The starting design is a 119-residue nanobody directed at an SCP2 domain-containing protein from an unclassified Mycolicibacterium.

Target: MPAFTEPGELRRYVGAVFEHALADDDLGPKLSGLGIVLRMVTTDPDDQLTVDLTNKVVGTEDTTPNTTMHLSSETANGFWQGKVNIQAAMARRKVKVDGKLAPLMGLLPAARQLFPVYVDVLRGEGRTDLIVD

Starting nanobody: QVQLVESGGGLVQPGGSLRLSCAASGSIKKFLRVGWYRQAPGEQRESVASMLFSGFTRYADSVKGRFTISRDNAKNTVALQMNSLKPEDTAVYYCHARRGKRNSVSEYWGQGTQVTVSS

Backbone model:
Amino acid sequence: MPAFTEPGELRRYVGAVFEHALADDDLGPKLSGLGIVLRMVTTDPDDQLTVDLTNKVVGTEDTTPNTTMHLSSETANGFWQGKVNIQAAMARRKVKVDGKLAPLMGLLPAARQLFPVYVDVLRGEGRTDLIVD
Amino acid sequence: QVQLVESGGGLVQPGGSLRLSCAASGSIKKFLRVGWYRQAPGEQRESVASMLFSGFTRYADSVKGRFTISRDNAKNTVALQMNSLKPEDTAVYYCHARRGKRNSVSEYWGQGTQVTVSS
Repeated sequence: MPAFTEPGELRRYVGAVFEHALADDDLGPKLSGLGIVLRMVTTDPDDQLTVDLTNKVVGTEDTTPNTTMHLSSETANGFWQGKVNIQAAMARRKVKVDGKLAPLMGLLPAARQLFPVYVDVLRGEGRTDLIVD
Repeated sequence: QVQLVESGGGLVQPGGSLRLSCAASGSIKKFLRVGWYRQAPGEQRESVASMLFSGFTRYADSVKGRFTISRDNAKNTVALQMNSLKPEDTAVYYCHARRGKRNSVSEYWGQGTQVTVSS
């Protein structure tokens, strides 16, 4: 069953996490130093979100990504709660990455620190149905 | 160690307006979510309005169209404009904020400001 029910939830939840992290005095510089312009392309429903980590811009459709991730909304929801091992998901073809894979793996330590932030966003947006134990 | 201080409460007649303000001791740009809760005597505290860092807002159904949350990052303030007030809006109103930290989320509350809607 799809995690997100309509387009726009990717930006609303995952976008909020990136905006918060990029504003952080510690995580922000670490993220911007990775040299990544990440586009997440999701299915079920079809949606996308581009994050220019270098310039700290979230939701910039006009910027050409250097790294693109393809995954379902269910996989994205699971990932941001620490329930998806990204390497295993790639091996199972649940996640496909085009572009700078090694720098993208550098994002993972910061992402792990943000899992409680994502859960808090879901809770505050009335989507406790998406929280996975 | 963030402090939140509410102001702007008071007594108003039905149909009137009030603007609540919440001053933060630190930069509100660091908050994941800011908002307002209220609690009437004998009732549970309920969310009234909130705003994510990104600007997305949510409102309780009972206040939609009447209340507007806003923020001023330069002044480190969050406001609640309350129009068309009803006796049912009588409550203590609390400023609320949540901030993401490494591996956790912290929350902060103000001490509250009384709003009374009465003839």

Residues are numbered sequentially along each chain. Every structure and binding effect here is predicted computationally, and none is measured.

All three CDRs meet a largely helical face of the target. In CDR1, Leu32 packs against target His20, Val117, Asp120 and Val121, while Lys30 and Arg33 form salt bridges with target Asp25 and Glu125. CDR2 spans target Arg12 to Ala23 and also reaches Glu125. CDR3 lies along target Gln113 to Asp120. All edits are to the nanobody.

## Step 1: Phe53Ser + Phe56Ser + Ser104Glu

In CDR2, Phe53 packs against target Glu19, His20 and Ala23, and Phe56 against target Arg12. Ser104, in CDR3, grazes target Pro116 and Val117. Versus the starting design, the variant is predicted to bind more weakly. It has no reliable placement on the target. Losing two rings may remove too much packing, although the added charge could also contribute.

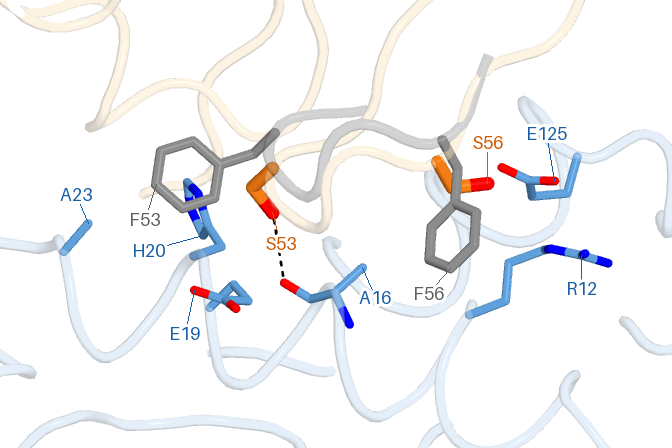
Phe53Ser and Phe56Ser near target Arg12, Glu19, His20 and Ala23, with old side chains gray, new ones orange and target residues blue. Here and below, any dashes link polar atoms that lie close in one sampled model; only those that persist from model to model count as bonds in the text.

## Step 2: Lys29Arg + Phe53Asn

Lys29, in CDR1, only brushes target Ala23, which Phe53 contacts along with Glu19 and His20. With these edits, the nanobody is predicted to grip better, and it becomes the running best. Arg29 remains peripheral, while Asn53 packs on target Ala16 and hydrogen-bonds to its backbone. Nanobody Leu52 also gains Ala16, though some packing on target His20, Gln113 and Pro116 is lost. The new hydrogen bond is a plausible cause, but neither edit is tested alone.

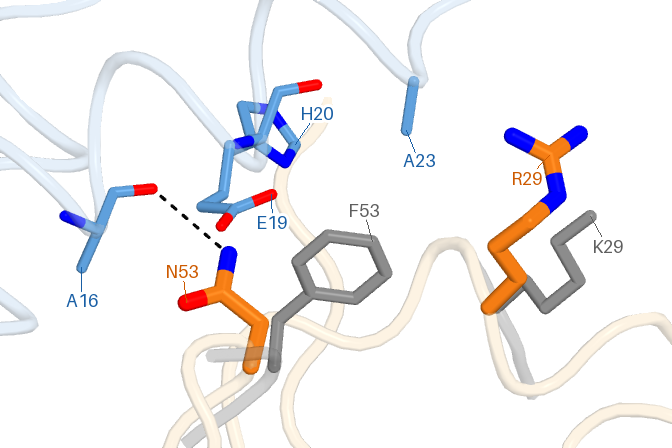
Lys29Arg and Phe53Asn beside target Ala16, Glu19, His20 and Ala23.

## Step 3: Phe56Met + Arg58Gln + Asn103Ser

Phe56 rests on target Arg12. Arg58, also in CDR2, packs on target Glu125 and hydrogen-bonds to its backbone, while Asn103 in CDR3 skims target Arg112, Gln113 and Pro116. Once these edits are introduced, the nanobody becomes a much weaker binder in the prediction. No dependable pose emerges. Arg58 has the most specific contact to lose, but this step cannot separate the three edits.

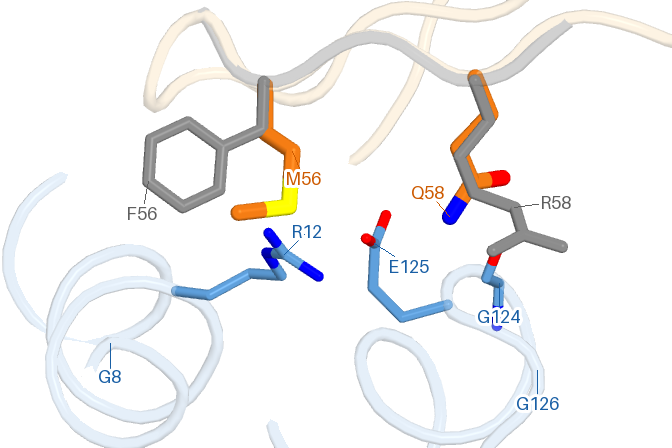
Phe56Met and Arg58Gln overlaid on the earlier pose, near target Arg12 and Glu125.

## Step 4: Phe56Leu + Arg98Lys

Phe56 contacts target Arg12, and Arg98 in CDR3 both packs and forms a salt bridge with target Asp120. This pair is predicted to strongly disfavor complex formation. The docking becomes uncertain. Lysine keeps the charge but lacks the flat guanidinium group that can engage both carboxylate oxygens, which may matter here, though Leu56 could share responsibility.

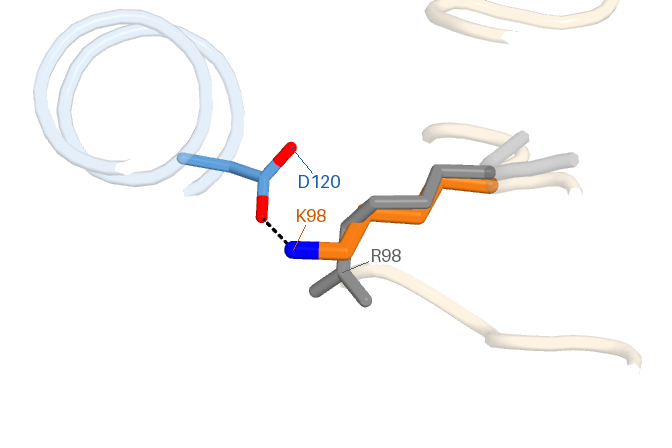
Arg98Lys beside target Asp120.

## Step 5: Ser104Thr

Ser104 makes only glancing contact with target Pro116. In the presence of Ser104Thr, predicted binding appears essentially unaffected, and the edit is not kept. Thr104 has no persistent target contact, so its extra methyl group probably finds nothing to pack against.

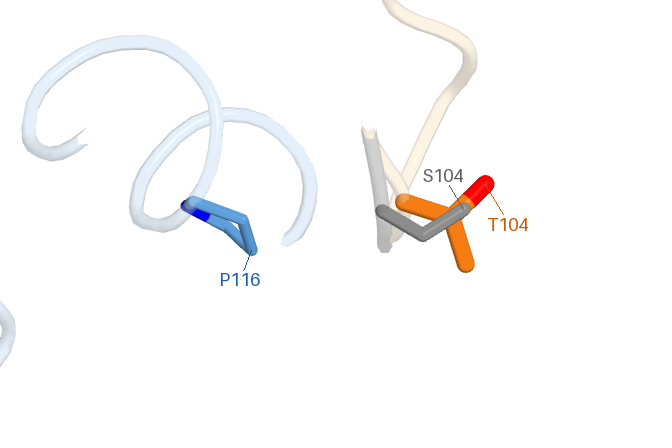
Ser104Thr near target Pro116.

## Step 6: Phe56Trp + Gly100Asn + Val105Tyr

Phe56 lies on target Arg12. In CDR3, Gly100 grazes target His20 and Val117, and Val105 packs on target Val117 and Asp120. Against the running best, the variant is predicted to bind far more weakly. It finds no convincing pose. All three side chains grow, so crowding is possible, but no single edit can be blamed.

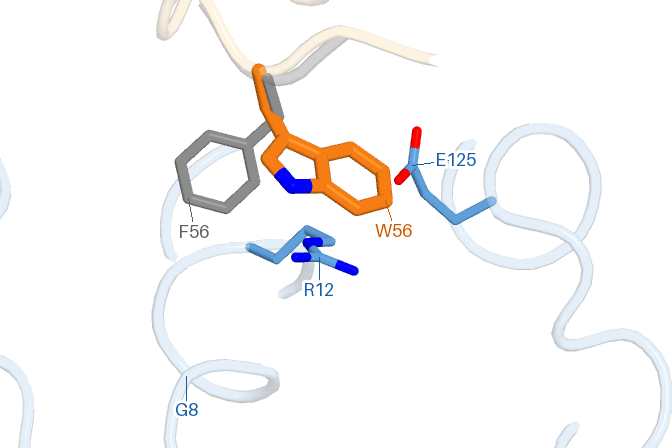
Phe56Trp overlaid on the earlier pose, near target Gly8, Arg12 and Glu125.

## Step 7: Arg58Gln

Arg58 lies against target Glu125 and donates a hydrogen bond to its backbone. With Arg58Gln alone, the modelled grip is far worse. The pose is again unresolved, and this edit would suffice to explain step 3. Glutamine can hydrogen-bond, but it is shorter and neutral, suggesting that this acidic helix end calls for arginine's reach and charge.

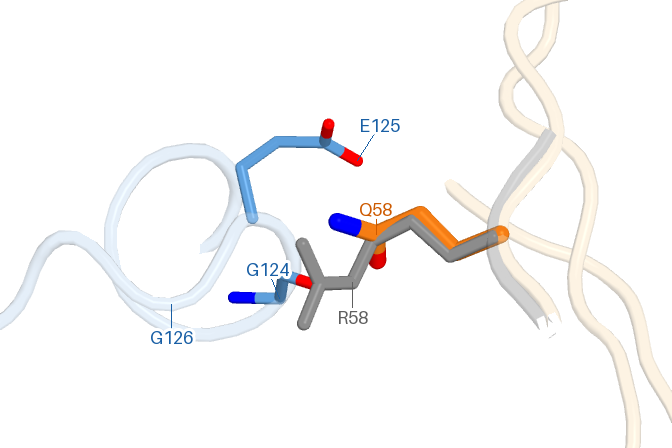
Arg58Gln overlaid on the earlier pose, near target Gly124, Glu125 and Gly126.

## Step 8: Leu52Glu

Leu52, in CDR2, packs among target Arg12, Ala16, Val121 and Glu125. Once Leu52Glu is introduced, the nanobody is expected to be a much weaker binder. No trustworthy complex results. A carboxylate here would probably be partly buried against nonpolar side chains and repelled by Glu125, costs that nearby Arg12 apparently cannot offset.

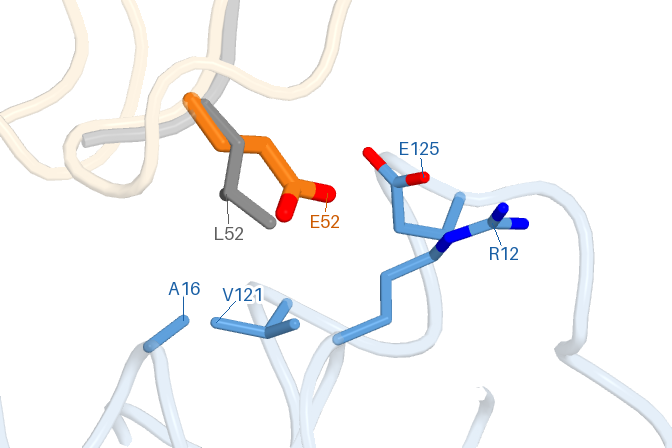
Leu52Glu overlaid on the earlier pose, among target Arg12, Ala16, Val121 and Glu125.

## Step 9: Arg33Lys + Leu52Pro

Arg33 packs on target Gly124 and pairs with Glu125, which Leu52 also touches, along with Arg12, Ala16 and Val121. These edits likely disfavor complex formation heavily, according to the prediction. The nanobody has no well-defined position. Proline may distort CDR2 and shrink its packing surface, while lysine may reproduce the salt bridge poorly; the two effects are not separated.

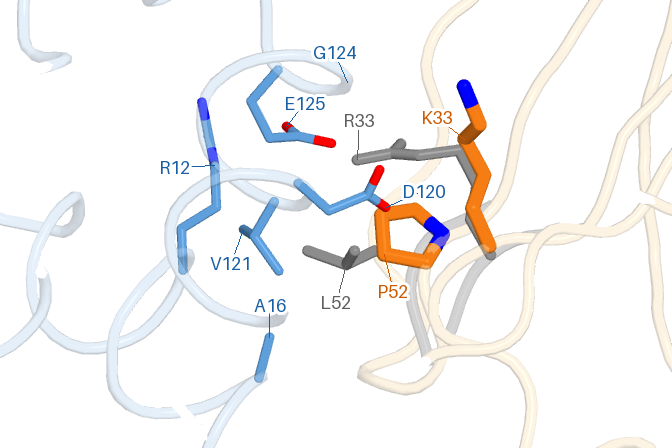
Arg33Lys and Leu52Pro overlaid on the earlier pose, near target Ala16, Val121, Gly124 and Glu125.

## Step 10: Arg33Val

Arg33 supplies the salt bridge to target Glu125 and covers Gly124. In the presence of Arg33Val, computed binding appears greatly diminished. The placement is unreliable. Valine is short and uncharged, so it presumably replaces neither contact.

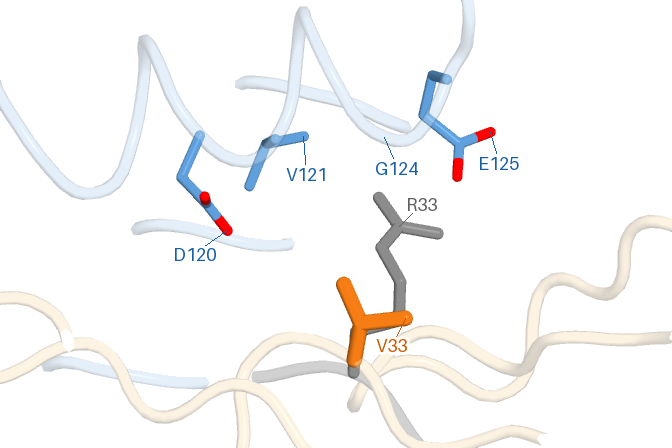
Arg33Val overlaid on the earlier pose, near target Asp120, Val121, Gly124 and Glu125.

## Step 11: Phe56Asn

Phe56 packs its ring against target Arg12. Versus the running best, the Phe56Asn variant is predicted to bind more tightly, and it is carried forward. Asn56 hydrogen-bonds to target Glu125, and nanobody Leu32 regains its packing on target His20. A small amide may suit this charged spot better than a ring. The earlier replacements of Phe56 all came with other edits, so their own effects remain unknown.

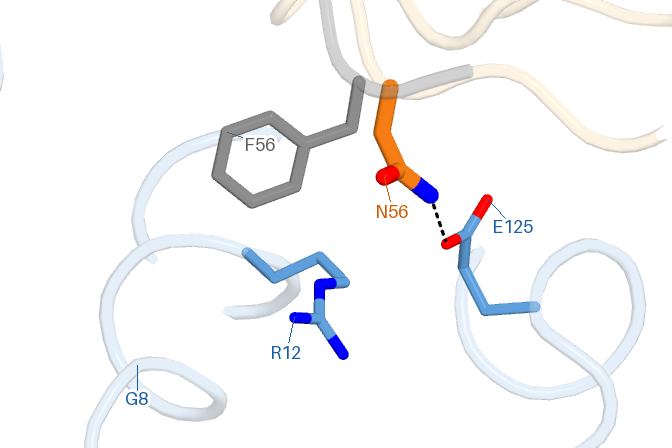
Phe56Asn near target Gly8, Arg12 and Glu125.

## Step 12: Phe31Tyr + Gly100Lys

Phe31, in CDR1, lightly touches target His20, to which Gly100 now makes a hydrogen bond through its backbone. With these edits, the nanobody is predicted to grip far worse. The pose moves, neither new residue keeps a lasting contact, and nanobody Val105 leaves target Val117 and Asp120. Lysine's charge may fit poorly beside Val117, but Tyr31 could also drive the shift.

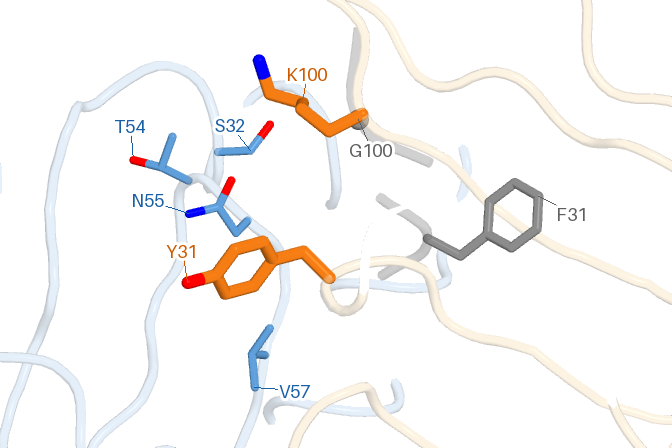
Phe31Tyr and Gly100Lys with the earlier binder superposed, near target Ser32, Thr54, Asn55 and Val57.

## Step 13: Ser54Thr + Gly100Phe + Val105Leu

Ser54, in CDR2, has no stable target contact. Gly100 bonds through its backbone to target His20, and Val105 packs on target Val117 and Asp120. Once these edits are introduced, the nanobody becomes a much tighter binder in the prediction, and the new running best.

Phe100 keeps the backbone bond and packs on target Pro116, Val117 and Asp120, while Leu105 makes no regular contact. Thr54 packs on target Ala16, and nanobody Lys30 and Arg99 gain contacts with target His20. Asn56 loses its hydrogen bond, and Arg98 its packing but not its salt bridge. The ring appears to take over and extend the patch Val105 covered, which asparagine or lysine would do less well. Credit nonetheless belongs to the three edits together.

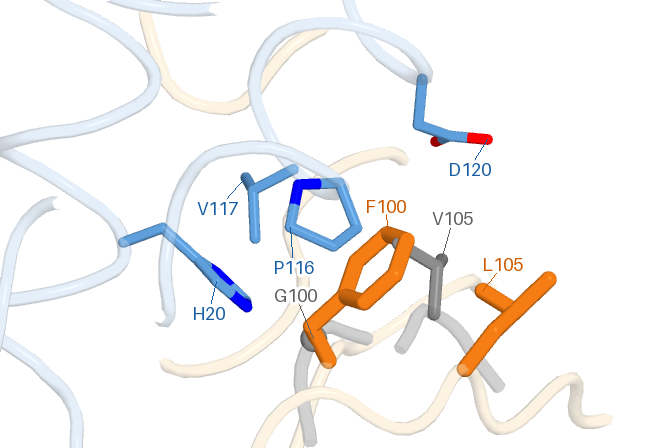
Gly100Phe and Val105Leu near target His20, Pro116, Val117 and Asp120.

## Step 14: Asn53His

Asn53 packs on target Ala16 and hydrogen-bonds to its backbone. Asn53His is predicted to disfavor complex formation. His53 keeps both contacts and adds target His20, but the surroundings rearrange. Nanobody Lys30 loses its backbone bond to His20, and Leu32 and Arg33 lose packing on target Val121 and Gly124. Gains appear too, including a salt bridge from Arg33 to target Asp120, so the contacts do not fully explain the result. The larger ring may unseat CDR1.

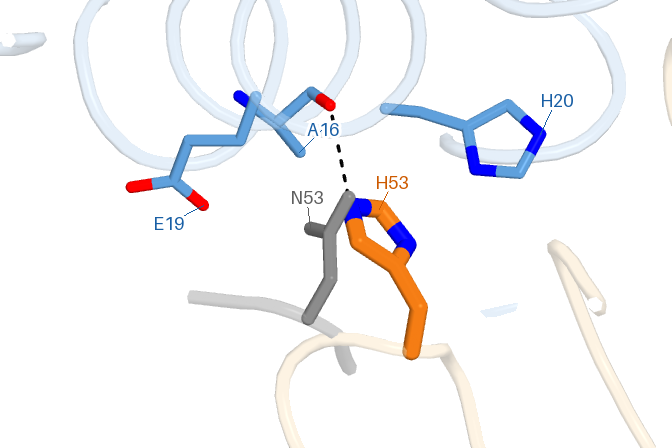
Asn53His beside target Ala16, Glu19 and His20.

## Step 15: Arg33Lys + Asn53Tyr

Arg33 holds target Gly124 and Glu125, and Asn53 sits on target Ala16. In the presence of this pair, predicted binding appears sharply diminished. No credible pose is found. Tyrosine may crowd the helix, and lysine may again substitute poorly for arginine, though neither is tested alone.

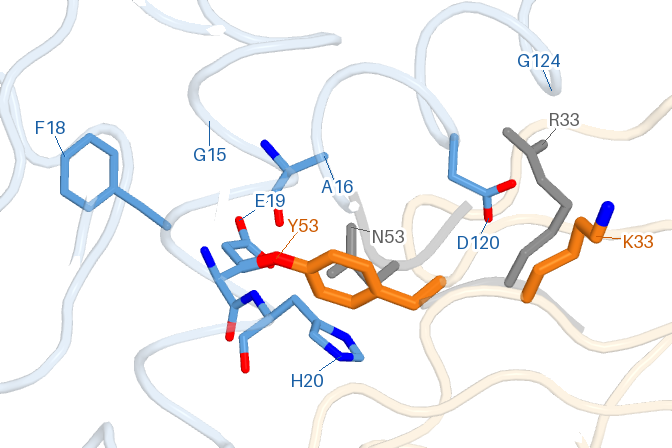
Arg33Lys and Asn53Tyr near target Ala16, Glu19, His20, Asp120 and Gly124.

## What the predictions favor

The best design is that of step 13, carrying Lys29Arg + Phe53Asn + Ser54Thr + Phe56Asn + Gly100Phe + Val105Leu. It is predicted to bind far better than the start, through a confidently modelled interface.

Final nanobody: QVQLVESGGGLVQPGGSLRLSCAASGSIRKFLRVGWYRQAPGEQRESVASMLNTGNTRYADSVKGRFTISRDNAKNTVALQMNSLKPEDTAVYYCHARRFKRNSLSEYWGQGTQVTVSS

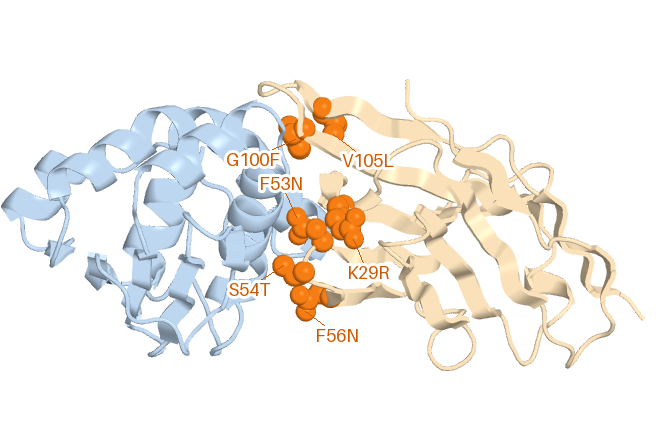
The final complex, with the target pale blue, the nanobody pale orange and side chains that differ from the start as orange spheres.

The predictions favor positive charges facing the target's acidic residues. Arg33 and Arg58 at target Glu125 have the clearest support, as each is costly to replace alone. Arg98 at target Asp120 and Lys30 at target Asp25 complete the pattern.

Between these charges, the favored side chains are nonpolar: Leu32 and Leu52 around target Val121, and Phe100 over target Pro116 and Val117, with its backbone bonded to His20. Facing target Ala16 and Arg12, compact polar residues are preferred, namely Asn53, Thr54 and Asn56. Positions 29, 104 and 105 make little contact in this arrangement.

The predictions argue against short neutral replacements for Arg33 or Arg58, an acid at position 52 and a ring at position 53. Swapping lysine for Arg33 or Arg98 also looks risky, although that evidence comes only from combined edits.